Nanobody variants against ubiquitin-related modifier 1

The starting design is a nanobody (VHH) that sits across hydrophobic strands and a neighbouring acidic stretch of its target, ubiquitin-related modifier 1.

Target sequence: MSIENSEISVTIEFGGGAELLFNKKKRHEVNLPGVNEWTIQKLLFWITDNLLKERQELFIQGDTVRPGILVLINDIDWELLGESDYKIKSGDTILFISTLHGG

Starting design: QVQLQESGGGLVQAGGSLRLSCTTSGFISLIILISWFRQAPGEEREFVGRILTIVDYPRYADSVKGRFTISRDNAKNTFYLQMNSLKTEDTAVYYCAAKDKAYIRSYWGQGTQVTVSS

Structure prediction before any mutation:
Amino acid sequence: MSIENSEISVTIEFGGGAELLFNKKKRHEVNLPGVNEWTIQKLLFWITDNLLKERQELFIQGDTVRPGILVLINDIDWELLGESDYKIKSGDTILFISTLHGG
Amino acid sequence: QVQLQESGGGLVQAGGSLRLSCTTSGFISLIILISWFRQAPGEEREFVGRILTIVDYPRYADSVKGRFTISRDNAKNTFYLQMNSLKTEDTAVYYCAAKDKAYIRSYWGQGTQVTVSS
């Protein structure tokens, strides 16, 4: 059994009010189970299945984050790294920040 | 339309200091993220540092930690990159990028050249 060989350690952080969807917990250190490849898109669905405490439409829309959520990967705007197609590496920190723009 | 303009680049001797400015045509209070990047000829763009308006402290690439500081002046709608103890390896075109708070739209400057001579 080689589950550990496929496991990826990731830090997931929420801010700007996004943490309210996760019982106010801002920082989650998780190990992603043994899949060959994790993208941000797959992580979003994993988050909805494993961490989210509210309805998923408050966090994701379609196969990406809800509009108004900023995503940083290791302090870099995910827009520069391929957005939902970015391939996650062990040790990555991914920050989701709600901008709370109601208009 | 929000626009960004970098300024303050130039020629400086190694060990010297330079302050870059990133001036926005819109209100700075509407920006949630400012990032600085640099690019040397023939190289990929390199992250330098960023500041989030809702977080207490900025973050920097390891190569510039302790030497570079990001700050802002809200009255002047300007963000700064203070660069101290400059090295020839810091030679690059420096870009600022901003993301607005309201709709997560990205804005880029045109870049300013920094050349560090030995």
């Amino acid at each position: 059994m080689s589950i550990e060989n496929s496991e990826i350690s990731v830090t997931i952080e929420f801010g700007g009010g996004a943490e309210l969807l996760f019982n106010k917990k801002k920082r989650h250190e998780v190990n992603l189970p043994g899949v060959n490849e994790w993208t941000i898109q797959k992580l979003l669905f994993w988050i909805t299945d494993n961490l989210l405490k509210e309805r998923q439409e408050l966090f994701i829309q379609g196969d990406t984050v809800r509009p108004g959520i900023l995503v940083l990967i290791n302090d870099i705007d995910w827009e520069l790294l391929g957005e939902s197609d970015y391939k996650i590496k062990s040790g990555d920190t991914i920050l989701f920040i709600s901008t709370l723009h109601g208009g | 339309q929000v626009q960004l303009q970098e300024s303050g680049g130039g020629l400086v001797q190694a060990g010297g200091s330079l302050r870059l400015s990133c001036t926005t045509s819109g209100f700075i209070s509407l920006i949630i993220l400012i990032s600085w990047f640099r690019q040397a000829p023939g190289e990929e763009r390199e992250f330098v540092g960023r500041i989030l308006t809702i977080v207490d402290y900025p973050r920097y690439a390891d190569s510039v930690k302790g030497r570079f500081t990001i700050s802002r002046d809200n009255a002047k709608n300007t963000f700064y990159l203070q660069m101290n103890s400059l090295k020839t390896e810091d030679t690059a075109v420096y870009y600022c990028a901003a993301k607005d708070k309201a709709y997560i739209r990205s804005y880029w400057g045109q870049g300013t050249q920094v050349t560090v001579s030995s």

Numbering is sequential along each chain and follows no antibody scheme. The binder's CDR2 rests L52 and I54 against target I97, while its R50 and R59 form salt bridges with target D75. In CDR3, K99 pairs with target D77 and E79, and S106 hydrogen-bonds to that same glutamate. CDR1 residues I32 and L33 meet target T99 and D77, respectively. From the framework, F47 covers target D75 and I76, while F37 and W108 meet target L80.

All structures and changes in binding here are computed, and none has been checked by experiment. Each variant alters the parent sequence, meaning the best binder so far.

What does K101R, an exchange of positive side chains in CDR3, do?

Prediction: Essentially no change, so the parent sequence stays. Lysine only grazes target T99, and arginine grazes T99 and L100, neither making a substantial contact.

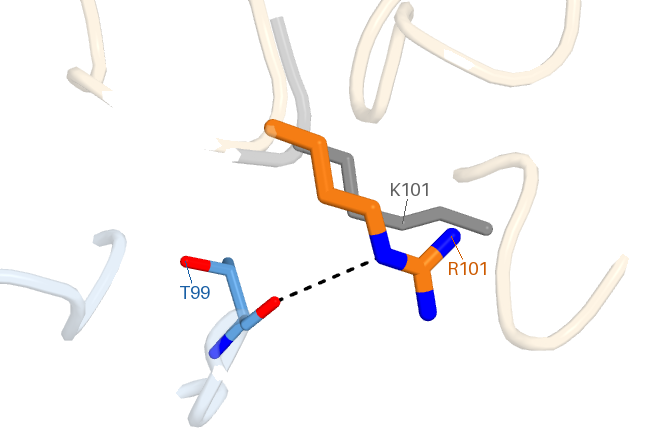
K101R beside target T99, with the old side chain gray, the new one orange and the target blue. Throughout, dashed lines are the polar contacts of just the one model drawn; the discussion ignores those that don't recur across predictions.

What happens when K99G removes a CDR3 side chain?

Prediction: A large loss. Lysine lies against target L70 and D77 and forms salt bridges with D77 and E79. The glycine variant cannot be placed reliably, which suggests that this charge pairing anchors the binder.

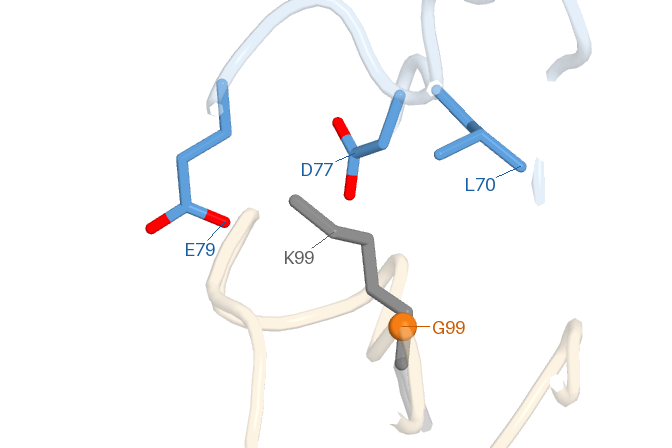
K99G laid onto the parent's pose, with target L70, D77 and E79.

How does an aromatic ring in CDR1, I31F, fare?

Prediction: A gain, and F31 enters the parent sequence. Neither side chain touches the target consistently, so the contacts do not explain the result.

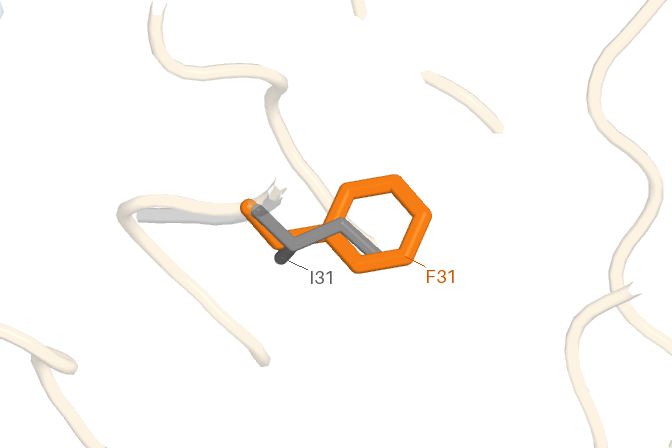
I31F, with no target residue close enough to draw.

And the same exchange in CDR2, I54F?

Prediction: About level, and I54 stays. Phenylalanine keeps the contact with target I97 and adds G16, but binder L52 loses target L72. The two effects may cancel.

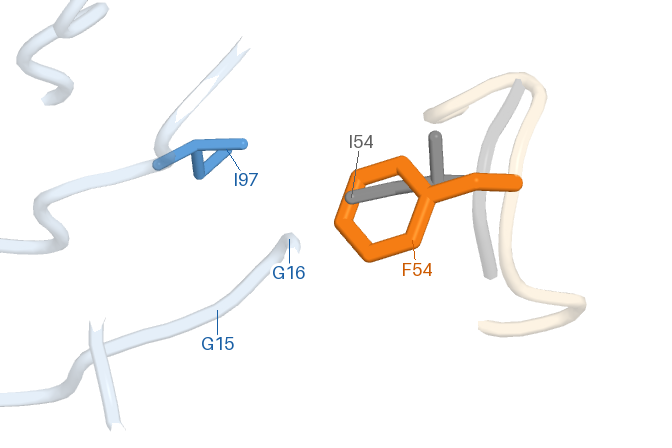
I54F with target G15, G16 and I97.

What if I54F and K101R come together?

Prediction: A loss. F54 meets target I97 as isoleucine does, and binder L52 again loses target L72. In this parent, binder K101 has a backbone hydrogen bond to target T99, whereas R101 merely brushes target H101. Each substitution is roughly neutral alone, so the lost contacts may add up.

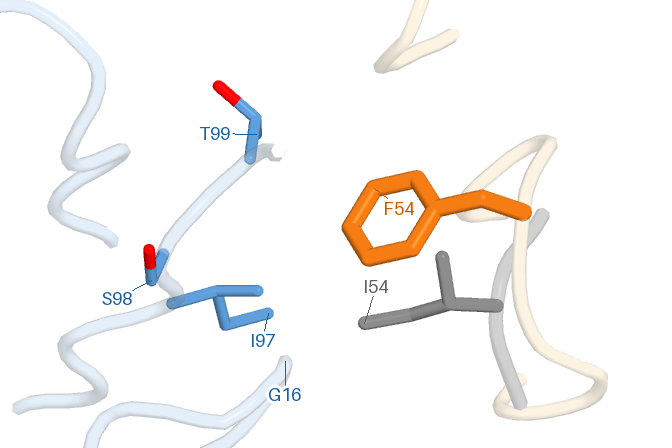
I54F in the double variant, with target G16, I97, S98 and T99.

What comes of S106K, which puts a positive charge near the acidic stretch?

Prediction: This brings a loss. Serine's hydrogen bond to target E79 gives way to a salt bridge with target D77. A short polar link to the helix apparently suits this site better than another charge pair.

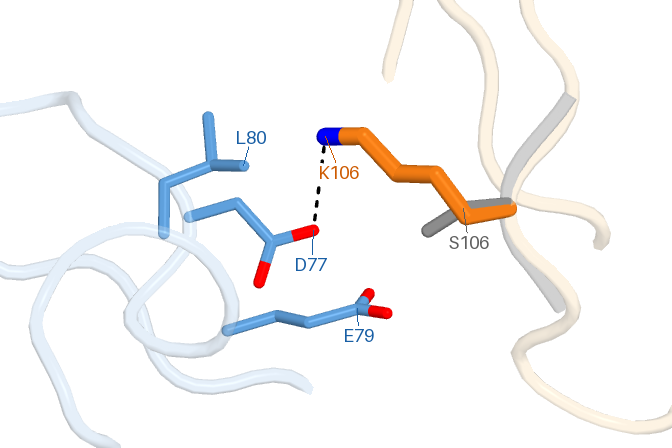
S106K with target D77, E79 and L80.

Does moving a side-chain branch in CDR3, I104L, matter?

Prediction: A gain, and L104 is carried forward. Isoleucine contacts target G68 and T99, while leucine lies along G68, I69 and L70. Branching farther from the backbone probably lets it fit this hydrophobic strand more closely.

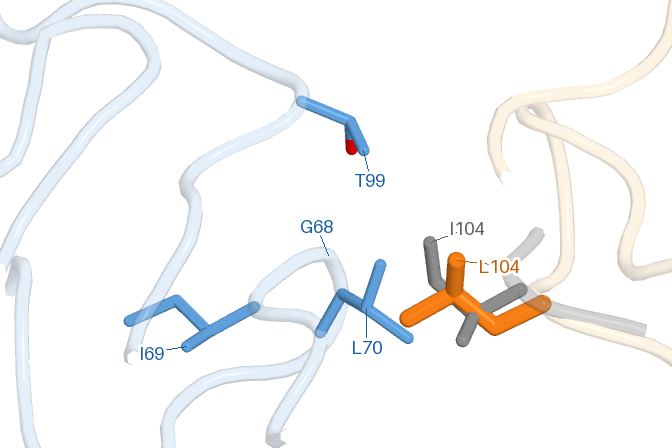
I104L with target G68, I69, L70 and T99.

What about that exchange in CDR1, I34L?

Prediction: No appreciable change, and the parent sequence keeps I34. Neither residue has a lasting contact with the target.

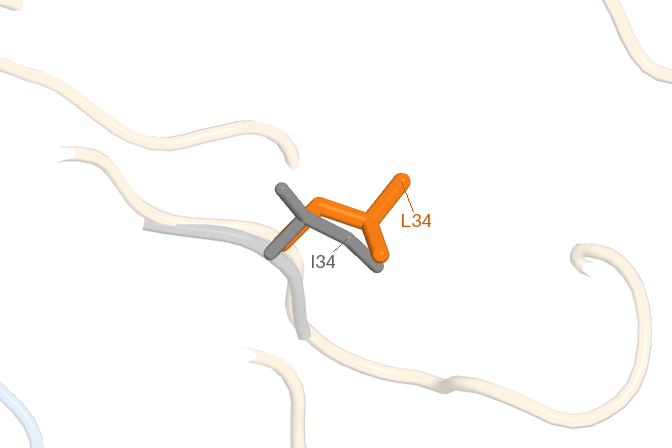
I34L, with no target residue close enough to draw.

How does CDR3 respond to two aromatics, K99W and S106Y?

Prediction: A large loss, with the binder in a different pose. The salt bridges to target D77 and E79 disappear, as does serine's hydrogen bond. Tryptophan instead meets target G15, L95 and I97, and tyrosine skims I97. Hydrophobic contact elsewhere seems a poor replacement for the polar network.

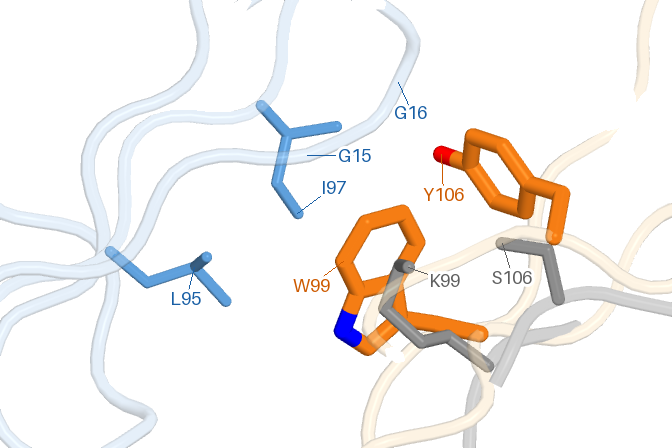
K99W and S106Y, with the old binder laid onto the new pose beside target G15, G16, L95 and I97.

Suppose R50K is paired with S106R: what follows?

Prediction: The loss is large. K50 keeps the salt bridge to target D75 and adds contact with L72. R106 trades the hydrogen bond to target E79 for a salt bridge with D77 and contact with L80, while binder L33 loses target D77. Crowding there may contribute, though neither substitution is isolated.

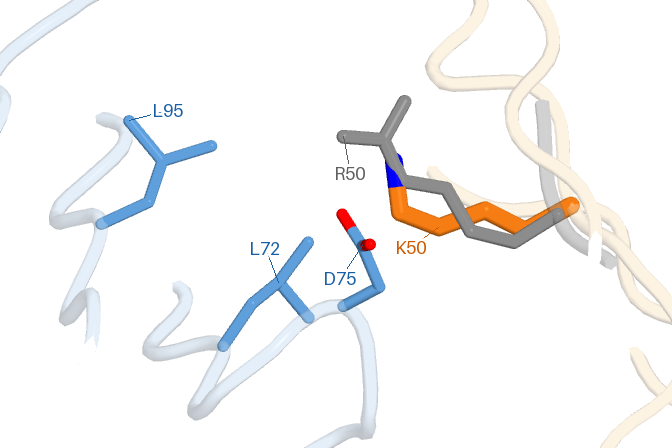
R50K in the double variant, with target L72, D75 and L95.

What does shortening a side chain through L104V do?

Prediction: A loss. Valine retains target G68 and L70 but misses I69, and binder L33 loses target D77. Leucine's extra reach appears to matter.

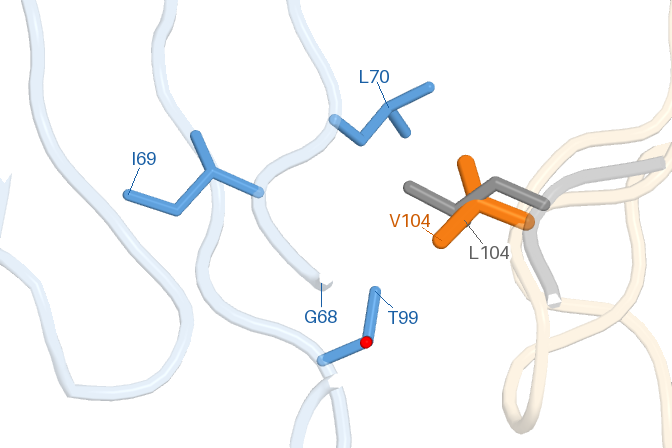
L104V with target G68, I69, L70 and T99.

How does S106Y behave on its own?

Prediction: It gives a large loss. The ring lies against target D77 and L80, but the hydrogen bond to E79 is gone, and binder L104 loses target I69. Tyrosine's hydroxyl probably sits too far out to stand in for serine's.

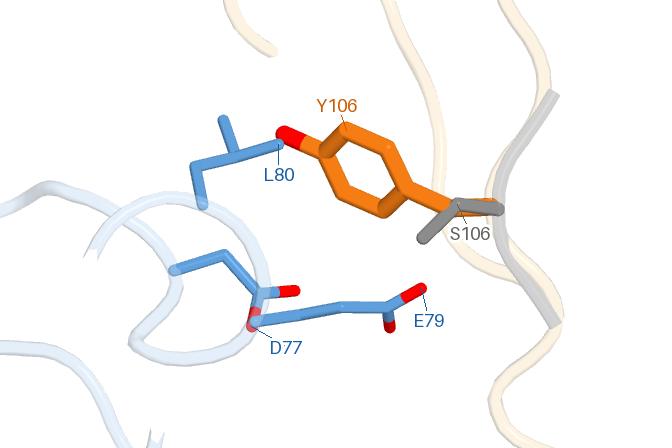
S106Y with target D77, E79 and L80.

What if two leucines turn polar, through L33K and L104S?

Prediction: A large loss, with no dependable pose. In the parent, L33 contacts target L72 and D77, and L104 covers target G68 through L70. Giving up hydrophobic contact with the strands is a likely cause, although each substitution's share is unknown.

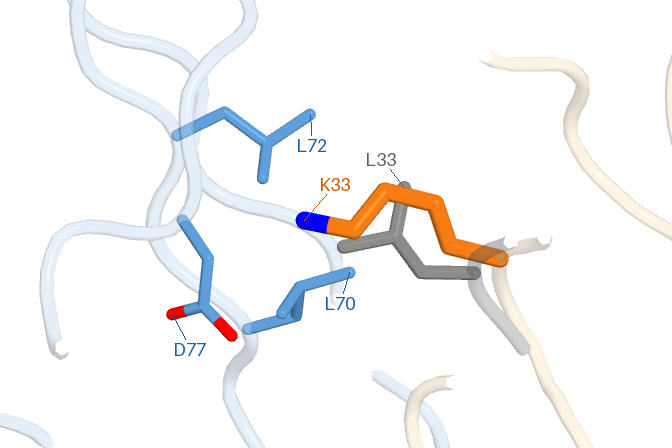
L33K in the double variant, laid onto the parent's pose with target L70, L72 and D77.

Where does L33Y leave the design?

Prediction: With a loss. Tyrosine keeps leucine's contacts with target L72 and D77 and adds hydrogen bonds to the backbone of D75 and D77. The contacts do not account for this outcome, a reminder that added hydrogen bonds need not improve a design.

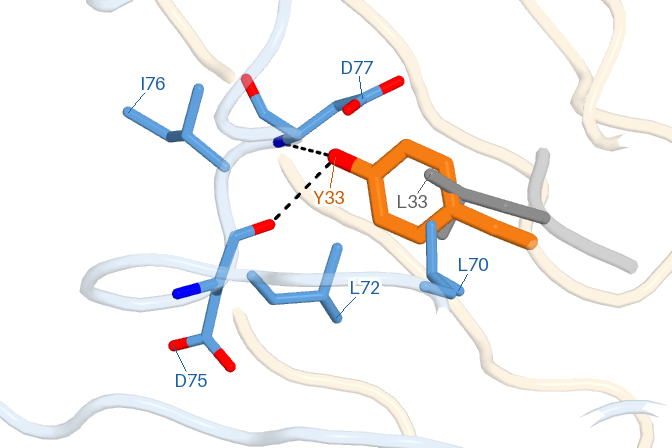
L33Y with target L70, L72, D75, I76 and D77.

What is the effect of a smaller, more polar residue in CDR2, I54T?

Prediction: Little difference, so I54 remains. In this parent, isoleucine only brushes target G16 and I97, and threonine makes no regular contact. There seems to be little to give up.

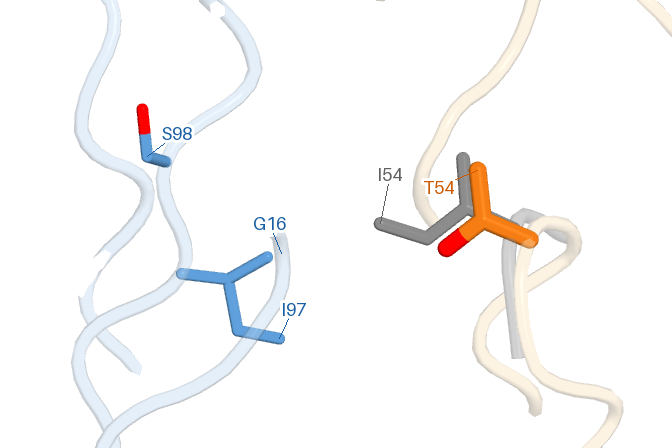
I54T with target G16, I97 and S98.

How do R50N and S106V fare together?

Prediction: A large loss, and the binder's placement becomes uncertain. Asparagine lacks the charge for arginine's salt bridge to target D75, and valine lacks serine's hydroxyl for target E79. Either or both could be responsible.

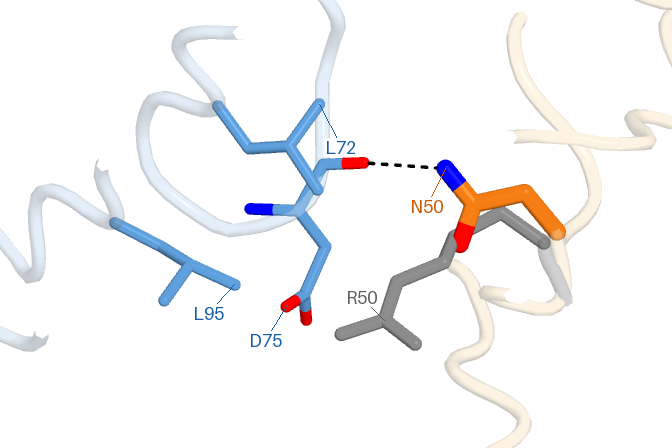
R50N in the double variant, with target L72, D75 and L95.

What do two acidic substitutions, S29E in CDR1 and V55D in CDR2, bring?

Prediction: A gain, and both join the parent sequence. Neither position holds a contact with the target before or after, so the contacts offer no explanation, and neither substitution can take the credit alone.

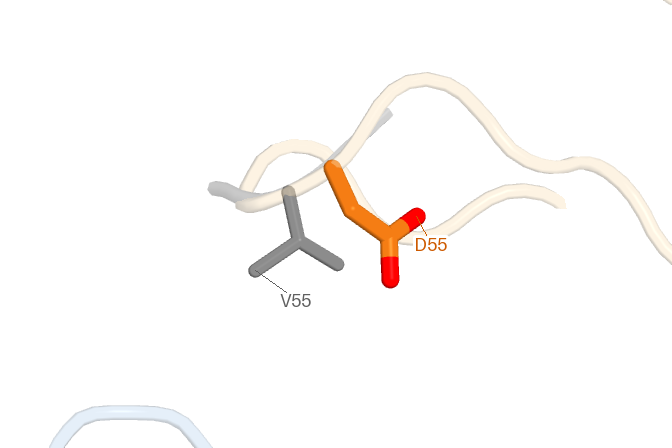
V55D in the double variant, with no target residue close enough to draw.

What happens when R50Y exchanges a charge for a ring?

Prediction: A large loss results. Tyrosine touches target L72 and D75, but a hydrogen bond replaces the salt bridge to D75, and binder L33 loses target L72. This aspartate seems to need a charged partner here.

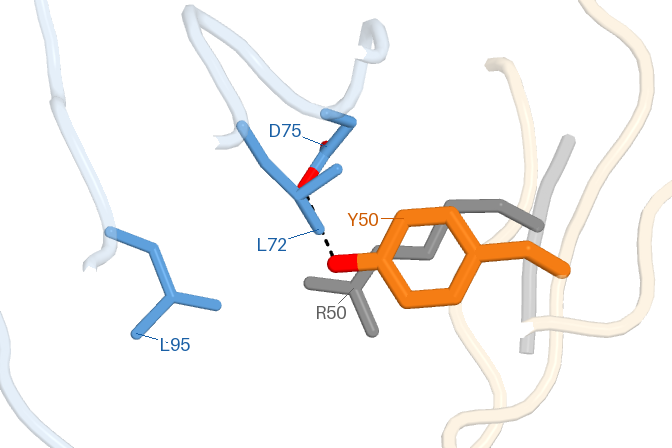
R50Y with target L72, D75 and L95.

And what does K101R do in the present parent sequence?

Prediction: Effectively no change, and K101 stays. Both residues make a backbone hydrogen bond to target T99, and arginine also leans against that threonine without evident benefit.

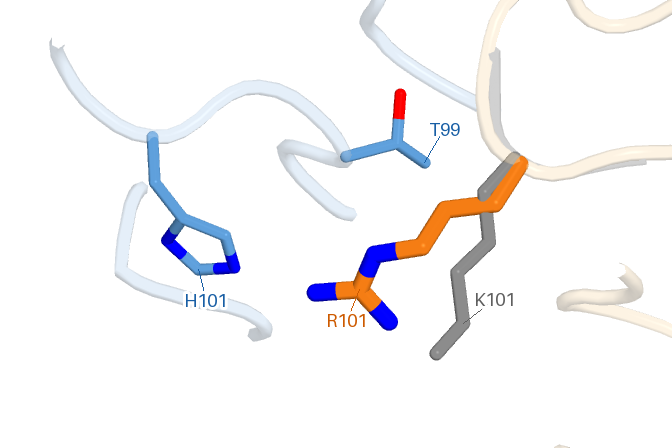
K101R with target T99 and H101.

The best design overall carries S29E, I31F, V55D and I104L. It shows a large predicted gain over the start, and its interface is modelled with confidence.

Final design: QVQLQESGGGLVQAGGSLRLSCTTSGFIELFILISWFRQAPGEEREFVGRILTIDDYPRYADSVKGRFTISRDNAKNTFYLQMNSLKTEDTAVYYCAAKDKAYLRSYWGQGTQVTVSS

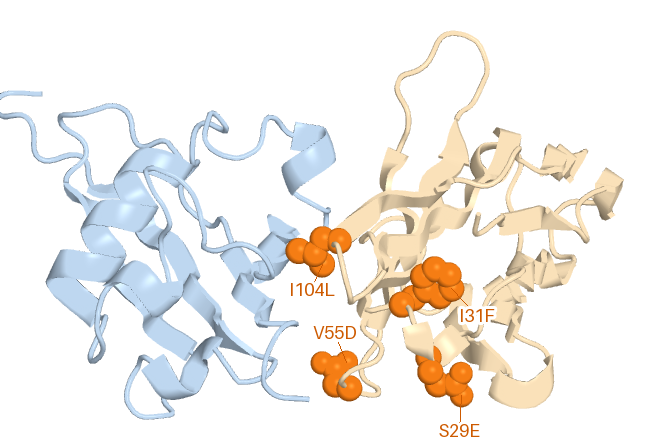
The final complex, with the target pale blue, the binder pale orange and side chains that differ from the start as orange spheres.

What, then, does this target want from a binder? At its acidic stretch, the predictions favor positive side chains in specific places: binder R50 and R59 against target D75, and binder K99 against target D77 and E79. Beside them they favor a small hydrogen-bond donor, binder S106, for target E79.

Around that network, they favor hydrophobic cover: binder L104 along target G68 through L70, binder I32, L33 and L52 over target L70, L72 and I97, and the framework aromatics F37, F47 and W108 over target I76 and L80. Of these, only positions 33 and 104 are varied, and leucine fares best at both. Binder positions 54 and 101 tolerate the single substitutions tried, while F31 and the E29 and D55 pair are favored without steady target contact.

The predictions argue against removing the charge at binder position 50 or 99, putting a long or bulky residue at 106, shortening 104 or placing tyrosine at 33, even where the replacement makes new contacts.